Student: The target is an XRE family transcriptional regulator from Enterobacterales: MKQQPRDLVQNITQPDDNLFSELGFSDGEAARLQAESDREIALLINMKKQMMTEIAQWMQAQAIRQVDAAAIMHISRPRVSDVVNLKTEKFTLDALIGMATSIGKKVHLVVE

The starting binder is this nanobody, with each chain numbered sequentially: QVQLVESGGGSVQAGGSLRLSCAASGSTLTIVFYGWFRQAPGKEREGVAALDPLRDAAYYANSVKGRFTVSLDNAKNTVYLQMNSLKPEDTALYYCAAQVVLLNDGGELKYKYYWGQGTQVTVSA

Structure prediction before any mutation:
Amino acid sequence: MKQQPRDLVQNITQPDDNLFSELGFSDGEAARLQAESDREIALLINMKKQMMTEIAQWMQAQAIRQVDAAAIMHISRPRVSDVVNLKTEKFTLDALIGMATSIGKKVHLVVE
Amino acid sequence: QVQLVESGGGSVQAGGSLRLSCAASGSTLTIVFYGWFRQAPGKEREGVAALDPLRDAAYYANSVKGRFTVSLDNAKNTVYLQMNSLKPEDTALYYCAAQVVLLNDGGELKYKYYWGQGTQVTVSA
Repeated sequence: MKQQPRDLVQNITQPDDNLFSELGFSDGEAARLQAESDREIALLINMKKQMMTEIAQWMQAQAIRQVDAAAIMHISRPRVSDVVNLKTEKFTLDALIGMATSIGKKVHLVVE
Repeated sequence: QVQLVESGGGSVQAGGSLRLSCAASGSTLTIVFYGWFRQAPGKEREGVAALDPLRDAAYYANSVKGRFTVSLDNAKNTVYLQMNSLKPEDTALYYCAAQVVLLNDGGELKYKYYWGQGTQVTVSA
């Protein structure tokens, strides 16, 4: 059964609507807080994309089929397809780190 | 495709407490904010609280600061709203919401909101 009626509530999904505005922050502060949130979310998504791109590039460089990559990483073939298609919403960083180490990549955290 | 189910609403006397729950299921890794909203009869909907599950950072409307606390149980994907020192003006239908992020072609962030059905809170004098 689809949950679509609730997925389309307009009051929050309107252009320019801002969660912080709904909480009563001034327009300037709400915009600032949303921009900070957007930067943090983009950073996380880009880190995931970097990991997934490394895995996909390994597959391409080694001519590894998705079924074989799945066996090496101990995941399902649909999960490999999700990596190749950069479906960042389907993976945690923890999962991507495990997959990367399975294929021989060295993963290092850098905080500057 | 996020599903939200609220519970915990009810009637309480002024000064009392209630704890609302919102269980999230489906593609919950895409959730970047949980929110609690409320709407009283004849009034516009207003935001009550929000929680960033990644940073465990909470935000509150001025009218509820110090009285309400939002928290998350990551293992259960359940967000809570602890409401203390309740007042008659807190009477409303309370909604849980989830802000979900998607990345489109071109690298732009795109947000969508999912809502629960609401749970009634009634505070009598």

All structures and shifts in binding are computed, and none is confirmed by measurement.

How does the candidate with L109A fare against the starting sequence?

Tutor: It is predicted to fare worse. In the binder's CDR3, Leu109 rests against target Asp38 and Ile41. Alanine probably cannot fill that space, though its placement is too uncertain to tell.

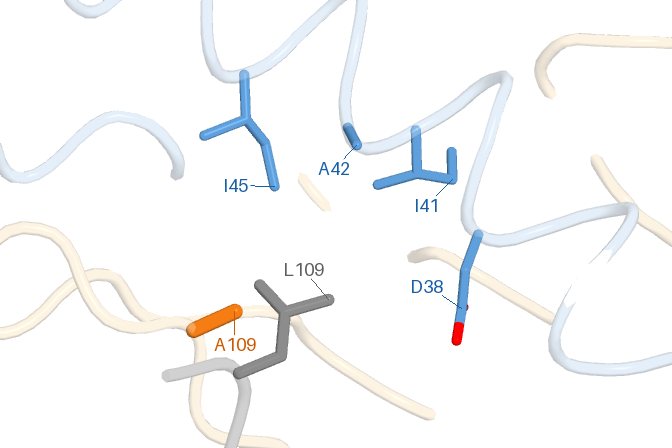
L109A near target Asp38, Ile41, Ala42 and Ile45, with the old side chain gray, the new one orange and target residues blue. Dashes in these pictures mark polar contacts in a single prediction; only those that persist from model to model count as bonds in the text.

Student: Would L29V make the binder hold on more firmly?

Tutor: Yes, in the prediction, so this becomes the parent sequence. In CDR1, leucine lies against target Thr92, whereas valine only grazes target Glu89. Neighboring binder Thr30 gains a backbone hydrogen bond with that glutamate, suggesting that the smaller side chain lets the loop settle.

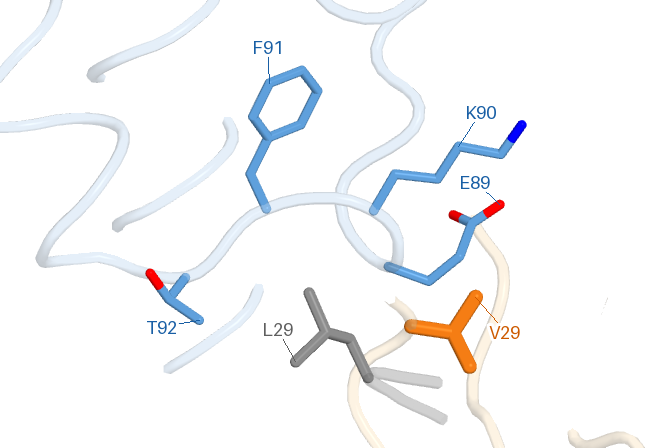
L29V beside target Glu89, Lys90, Phe91 and Thr92.

Student: Is binding gained or reduced with Q99K+Y113R?

Tutor: Predicted binding is gained, and both CDR3 changes are kept. The binder repositions, and its Arg113 forms a salt bridge with target Glu22, where tyrosine made only glancing contacts. Binder Lys99 just brushes target Gln34. Charge pairing is a plausible cause, but neither change is tested alone.

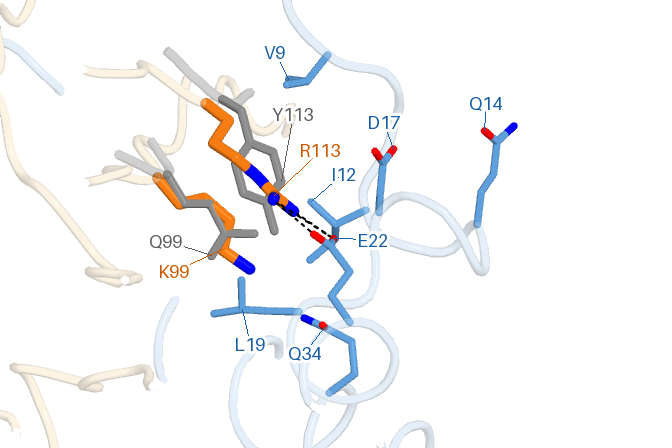
Q99K+Y113R with target Asp17, Leu19, Glu22 and Gln34.

Student: How does L103H alter the interaction?

Tutor: It leaves the modelled interaction about the same, and the parent sequence stays. This CDR3 leucine only skims the target around Ile45 and Lys49, and histidine finds no lasting partner. The binder shifts, and new hydrogen bonds from its Asn104 may offset packing lost elsewhere.

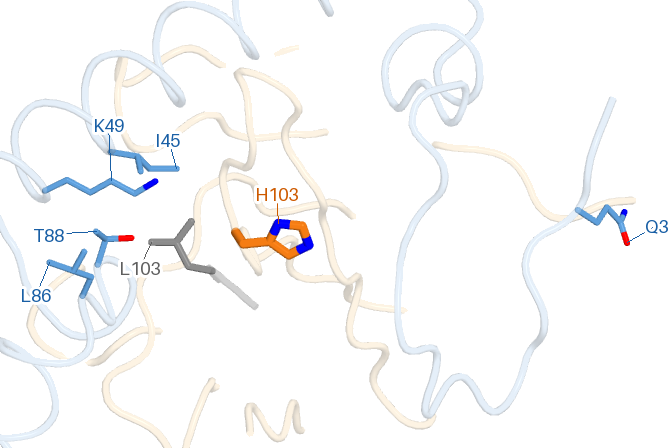
L103H near target Ile45, Lys49, Leu86 and Thr88.

Student: How does G106A+K110L fare?

Tutor: About equally, by prediction, so neither is kept. In CDR3, position 106 has no stable target contact with either side chain. Leu110 reaches target Ile12, unlike the lysine, without evident benefit.

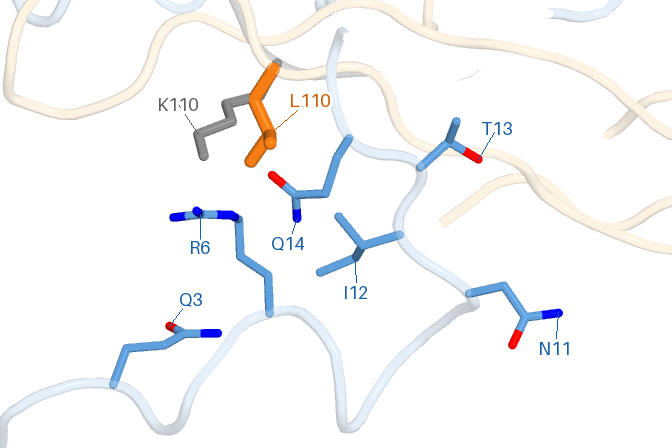
K110L near target Asn11, Ile12 and Thr13.

Student: Would K110R alone give a firmer hold?

Tutor: No, the expected hold is about as firm as before, and lysine stays. Arginine preserves the charge and adds contact with target Thr13, but touching this target loop from position 110 again seems to matter little.

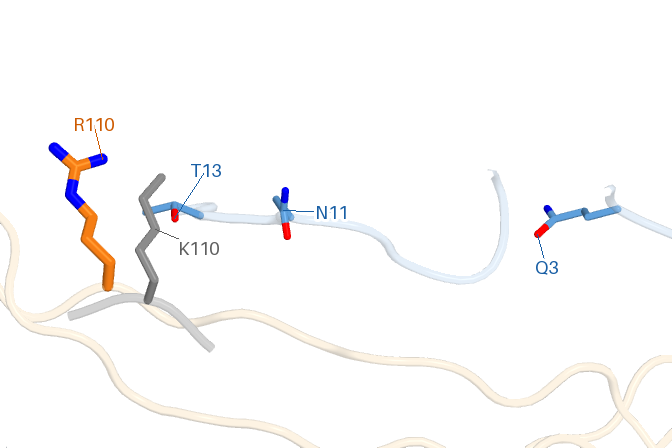
K110R with target Gln3, Asn11 and Thr13.

Student: Is binding gained or reduced with L102K+G106P?

Tutor: Neither; computed binding is essentially unchanged, and the parent sequence stands. Binder Lys102 leans on target Glu89 as leucine does, forming no salt bridge despite the opposite charges. Binder Pro106, like glycine, makes no steady contact.

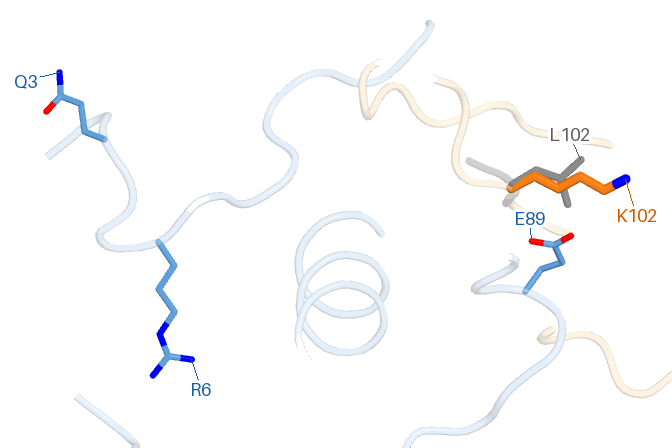
L102K with target Gln3, Arg6 and Glu89.

Student: What does D52R do to the interaction?

Tutor: The predicted interaction is enhanced, and the change is carried forward. In CDR2, Asp52 puts a negative charge near target Glu40. Arginine makes a salt bridge there and lies against target Ser37, probably turning repulsion into attraction. The binder also resettles, giving its Val29 a backbone hydrogen bond with target Glu89.

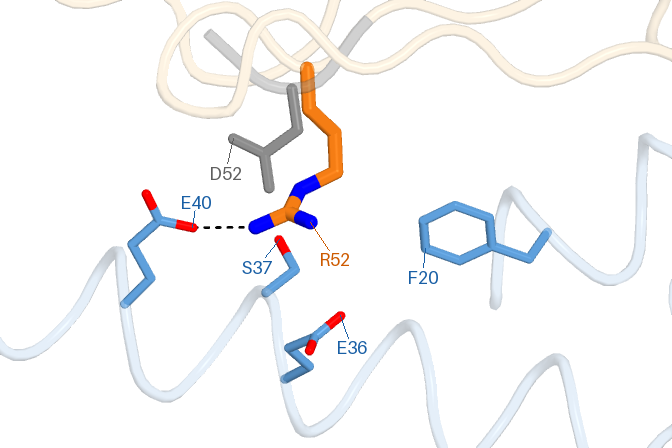
D52R near target Phe20, Glu36, Ser37 and Glu40.

Student: How does R52N compare with that parent sequence?

Tutor: It fares worse in the prediction, so arginine stays. Asparagine hydrogen-bonds to target Glu40 but gives up the salt bridge and the contact with target Ser37. Simply avoiding a negative charge appears less useful than supplying a long, positive side chain.

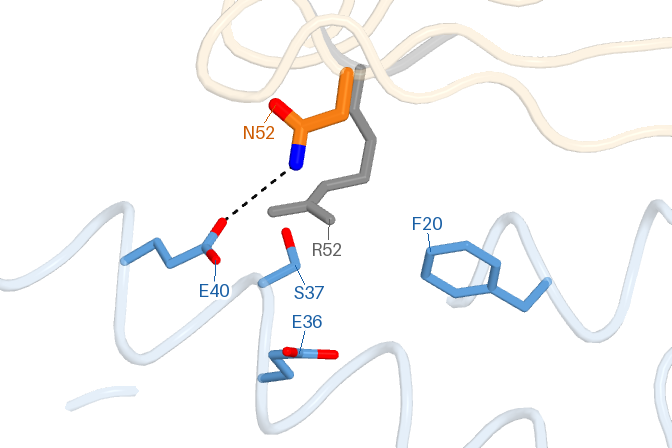
R52N near target Phe20, Glu36, Ser37 and Glu40.

Student: Would the binder hold more firmly with L103I?

Tutor: No, less firmly, as modelled. Binder Leu103 now sits against target Lys49 and Leu86, while isoleucine meets target Ile45 and Lys49. Branching near the backbone may fit this loop poorly; histidine's earlier tolerance argues against a strict need for leucine.

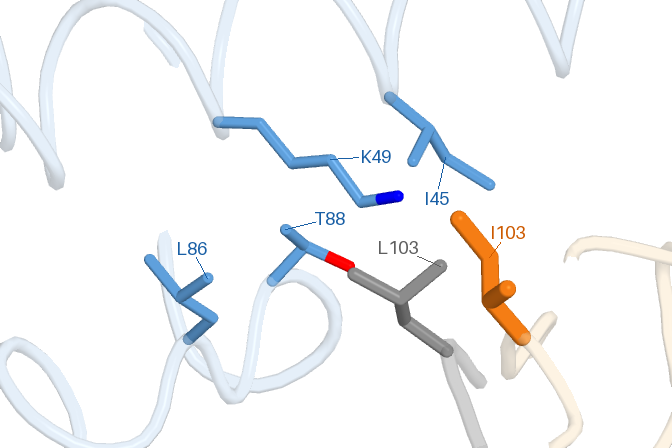
L103I among target Ile45, Lys49, Leu86 and Thr88.

Student: Does R55Y gain or reduce binding?

Tutor: It reduces predicted binding. Arg55 in CDR2 forms salt bridges with target Glu36 and Glu40. Tyrosine still touches Glu40 but lacks the charge that this acidic helix seems to favor.

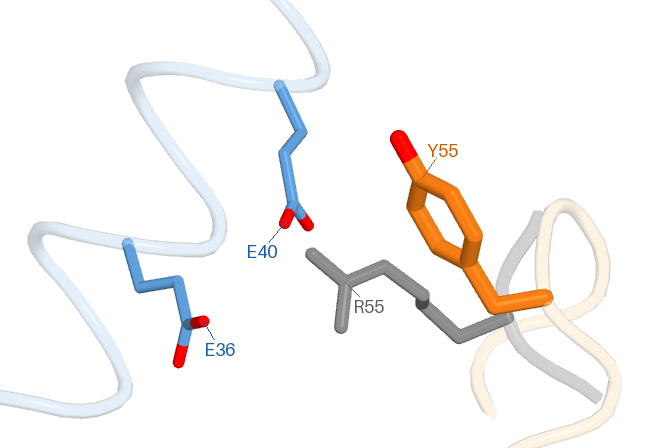
R55Y beside target Glu36 and Glu40.

Student: How does L54F fare?

Tutor: Worse, by computation. Both side chains at this CDR2 position touch target Glu40, so the local contacts do not explain it. Farther away, CDR1 loses contacts with target Glu89 and Phe91.

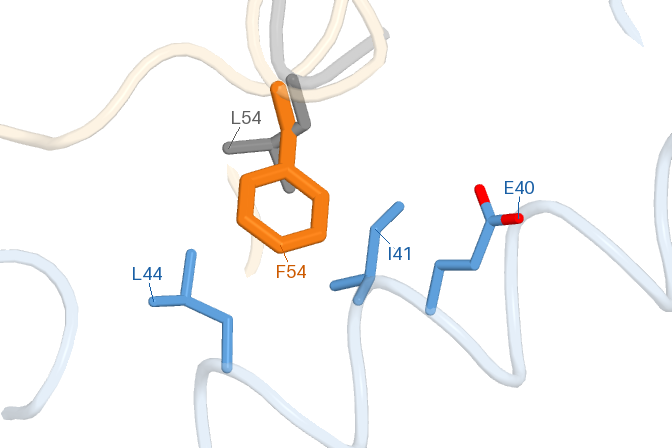
L54F near target Glu40, Ile41 and Leu44.

Student: Would F33L tighten the hold?

Tutor: No, the predicted hold is far weaker. Leucine at this CDR1 position still meets target Leu19, as phenylalanine does, while nearby binder contacts rearrange. The broad aromatic ring may fill this hydrophobic patch better, though the contacts alone do not account for so large a drop.

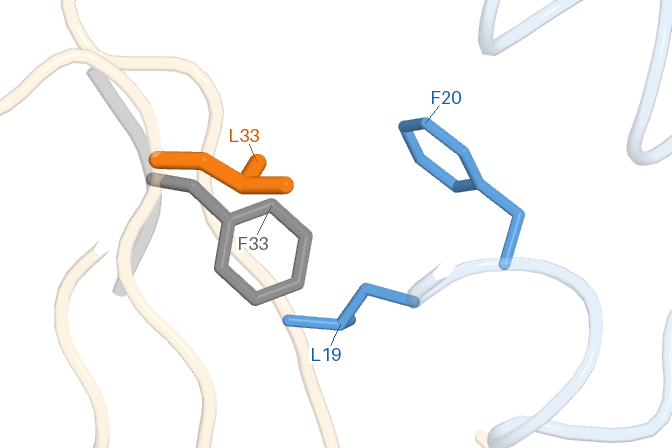
F33L beside target Leu19 and Phe20.

Student: Is binding gained or reduced with V29L+R52D?

Tutor: Reduced, in the prediction. Binder Leu29 lacks valine's backbone hydrogen bond with target Glu89, and binder Asp52 again faces target Glu40 with a like charge. This agrees with the earlier single changes, without showing each reversal's share.

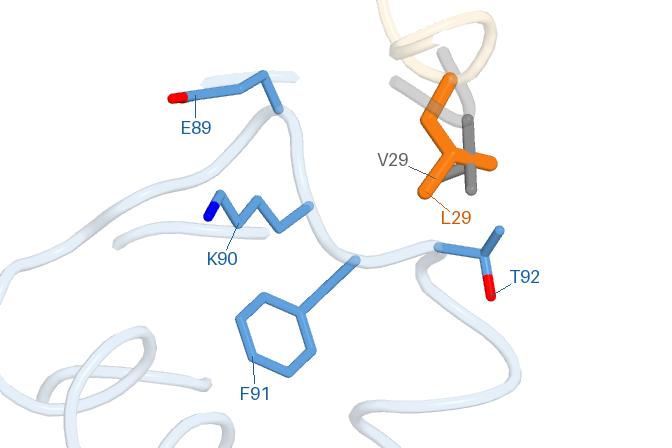
V29L beside target Glu89, Lys90, Phe91 and Thr92.

Student: How does Y59L+Y114F alter the interaction?

Tutor: The computed interaction is diminished. Tyr59 in CDR2 nestles against target Phe20, Phe25 and Leu33; leucine trades the last for target Leu23. In CDR3, Phe114 loses tyrosine's faint touch on target Gln10. The hydrophobic cluster may prefer an aromatic partner, but either change could be responsible.

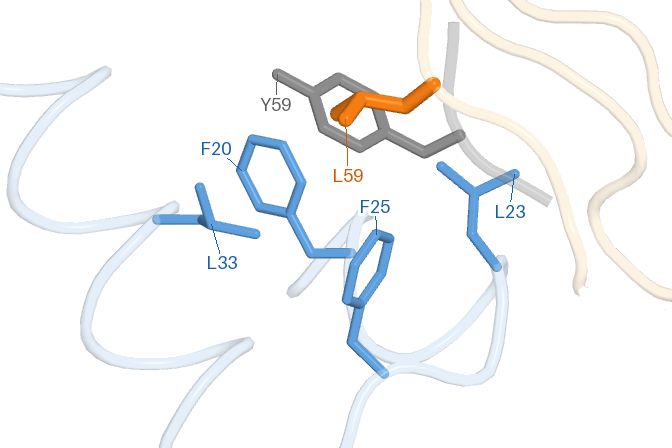
Y59L among target Phe20, Leu23, Phe25 and Leu33.

Student: How does the T30Y candidate fare?

Tutor: It is predicted to fare worse. In CDR1, tyrosine reaches target Ile45 and hydrogen-bonds to target Thr88. However, threonine's hydrogen bond to target Lys48 disappears, as do the backbone bonds from binder positions 29 and 30 to target Glu89. The bulky ring may pry the loop away.

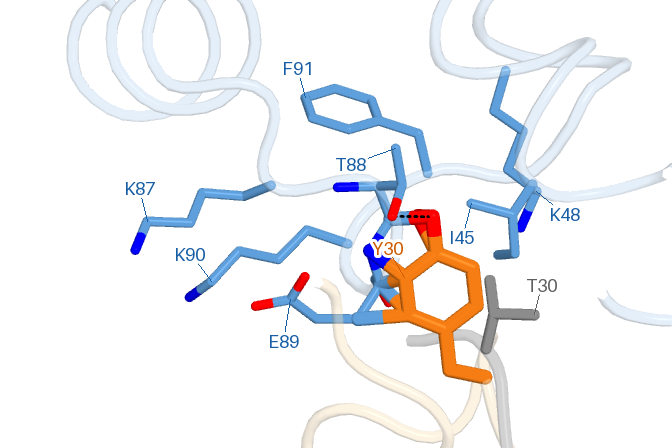
T30Y near target Ile45, Lys48, Thr88 and Glu89.

Student: Would F33Y+R113H hold the target more firmly?

Tutor: No, less firmly, by prediction. Binder Tyr33 keeps contact with target Leu19 and adds Phe20, but the mostly neutral His113 loses arginine's salt bridges to target Asp17 and Glu22. Lost charge pairing is plausible, though the changes come together and the binder also moves.

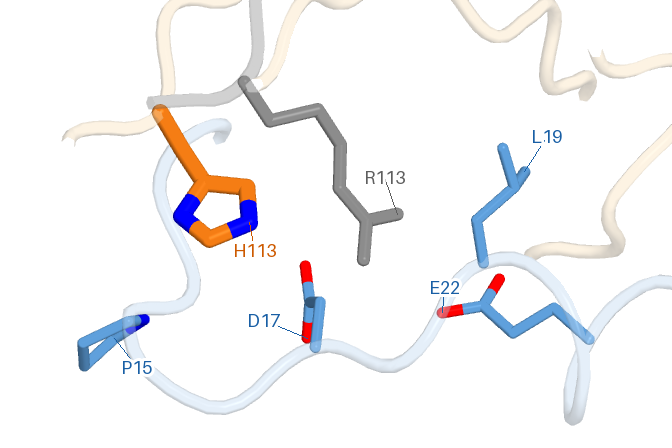
R113H near target Pro15, Asp17, Leu19 and Glu22.

Student: Is binding gained or reduced with T30G+L102I?

Tutor: Modelled binding is gained, and both join the parent sequence. Binder Gly30 gives up the bond to target Lys48 but retains the backbone hydrogen bond with target Glu89. Binder Ile102 touches that glutamate, as leucine does. Glycine may ease the loop's fit, but no new contact explains the gain, and neither change is isolated.

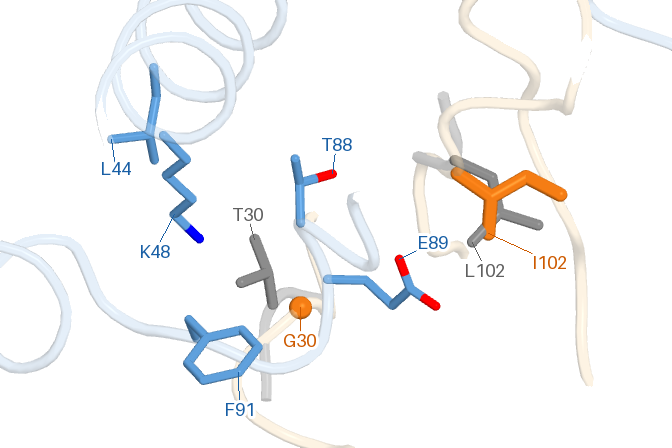
T30G+L102I near target Lys48, Thr88, Glu89 and Phe91.

Student: How does S27T+Y111A affect the interaction?

Tutor: The predicted interaction is about unaltered, so neither is kept. In CDR3, Ala111 loses tyrosine's hydrogen bonds to target Gln34 and Asp38 and its packing against Ile12 and Ile41, but keeps the backbone bond with target Thr13. In CDR1, Thr27 sits more snugly against target Lys90 than serine does. Either the tyrosine matters less than its contacts suggest, or gains elsewhere compensate.

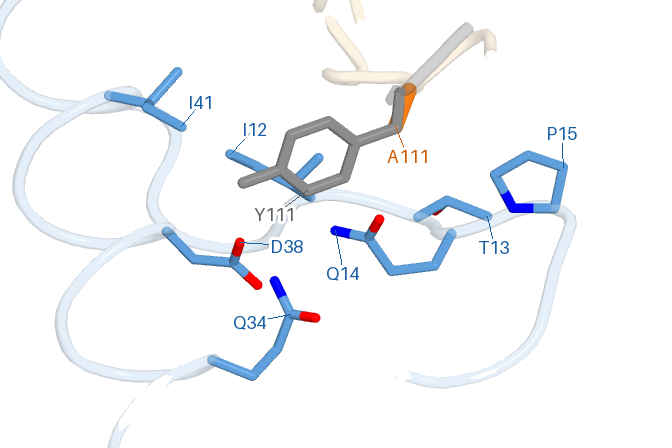
Y111A with target Ile12, Thr13, Gln34, Asp38 and Ile41.

Student: Which sequence comes out best overall?

Tutor: The one carrying L29V+T30G+D52R+Q99K+L102I+Y113R. It is predicted to bind far better than the start, with a confidently modelled interface: QVQLVESGGGSVQAGGSLRLSCAASGSTVGIVFYGWFRQAPGKEREGVAALRPLRDAAYYANSVKGRFTVSLDNAKNTVYLQMNSLKPEDTALYYCAAKVVILNDGGELKYKRYWGQGTQVTVSA

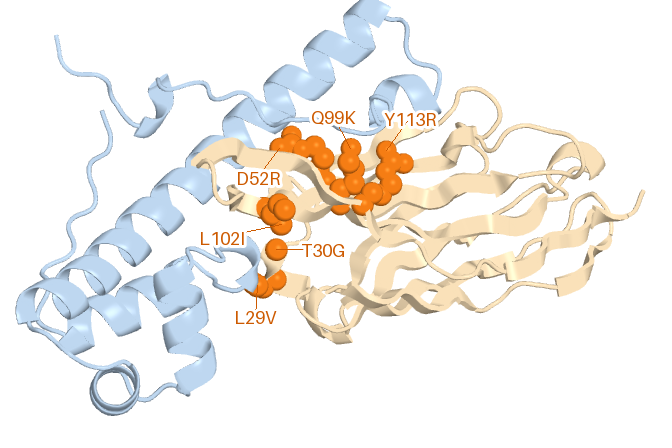
The whole final complex, with the target pale blue, the binder pale orange and side chains that differ from the start as orange spheres.

Student: What does this target want from a binder?

Tutor: The predictions favor positive side chains facing its acidic patches: binder Arg52 and Arg55 at target Glu40 and, on evidence from paired changes, binder Arg113 near target Asp16 and Glu22.

They also favor hydrophobic cover. Binder Phe33, and probably an aromatic residue at 59, suit the patch around target Leu19 and Phe20. Leucines at binder positions 103 and 109 suit the surfaces around target Lys49 and Ala42, respectively. In CDR1, compact residues, valine at 29 and possibly glycine at 30, go with backbone hydrogen bonding to target Glu89.

Above all, the predictions argue against replacing binder Phe33 with leucine. They also disfavor aspartate or asparagine at binder position 52, tyrosine at 30 or 55, phenylalanine at 54, isoleucine at 103 and alanine at 109. Extra contact alone, as at binder position 110, brings no predicted gain.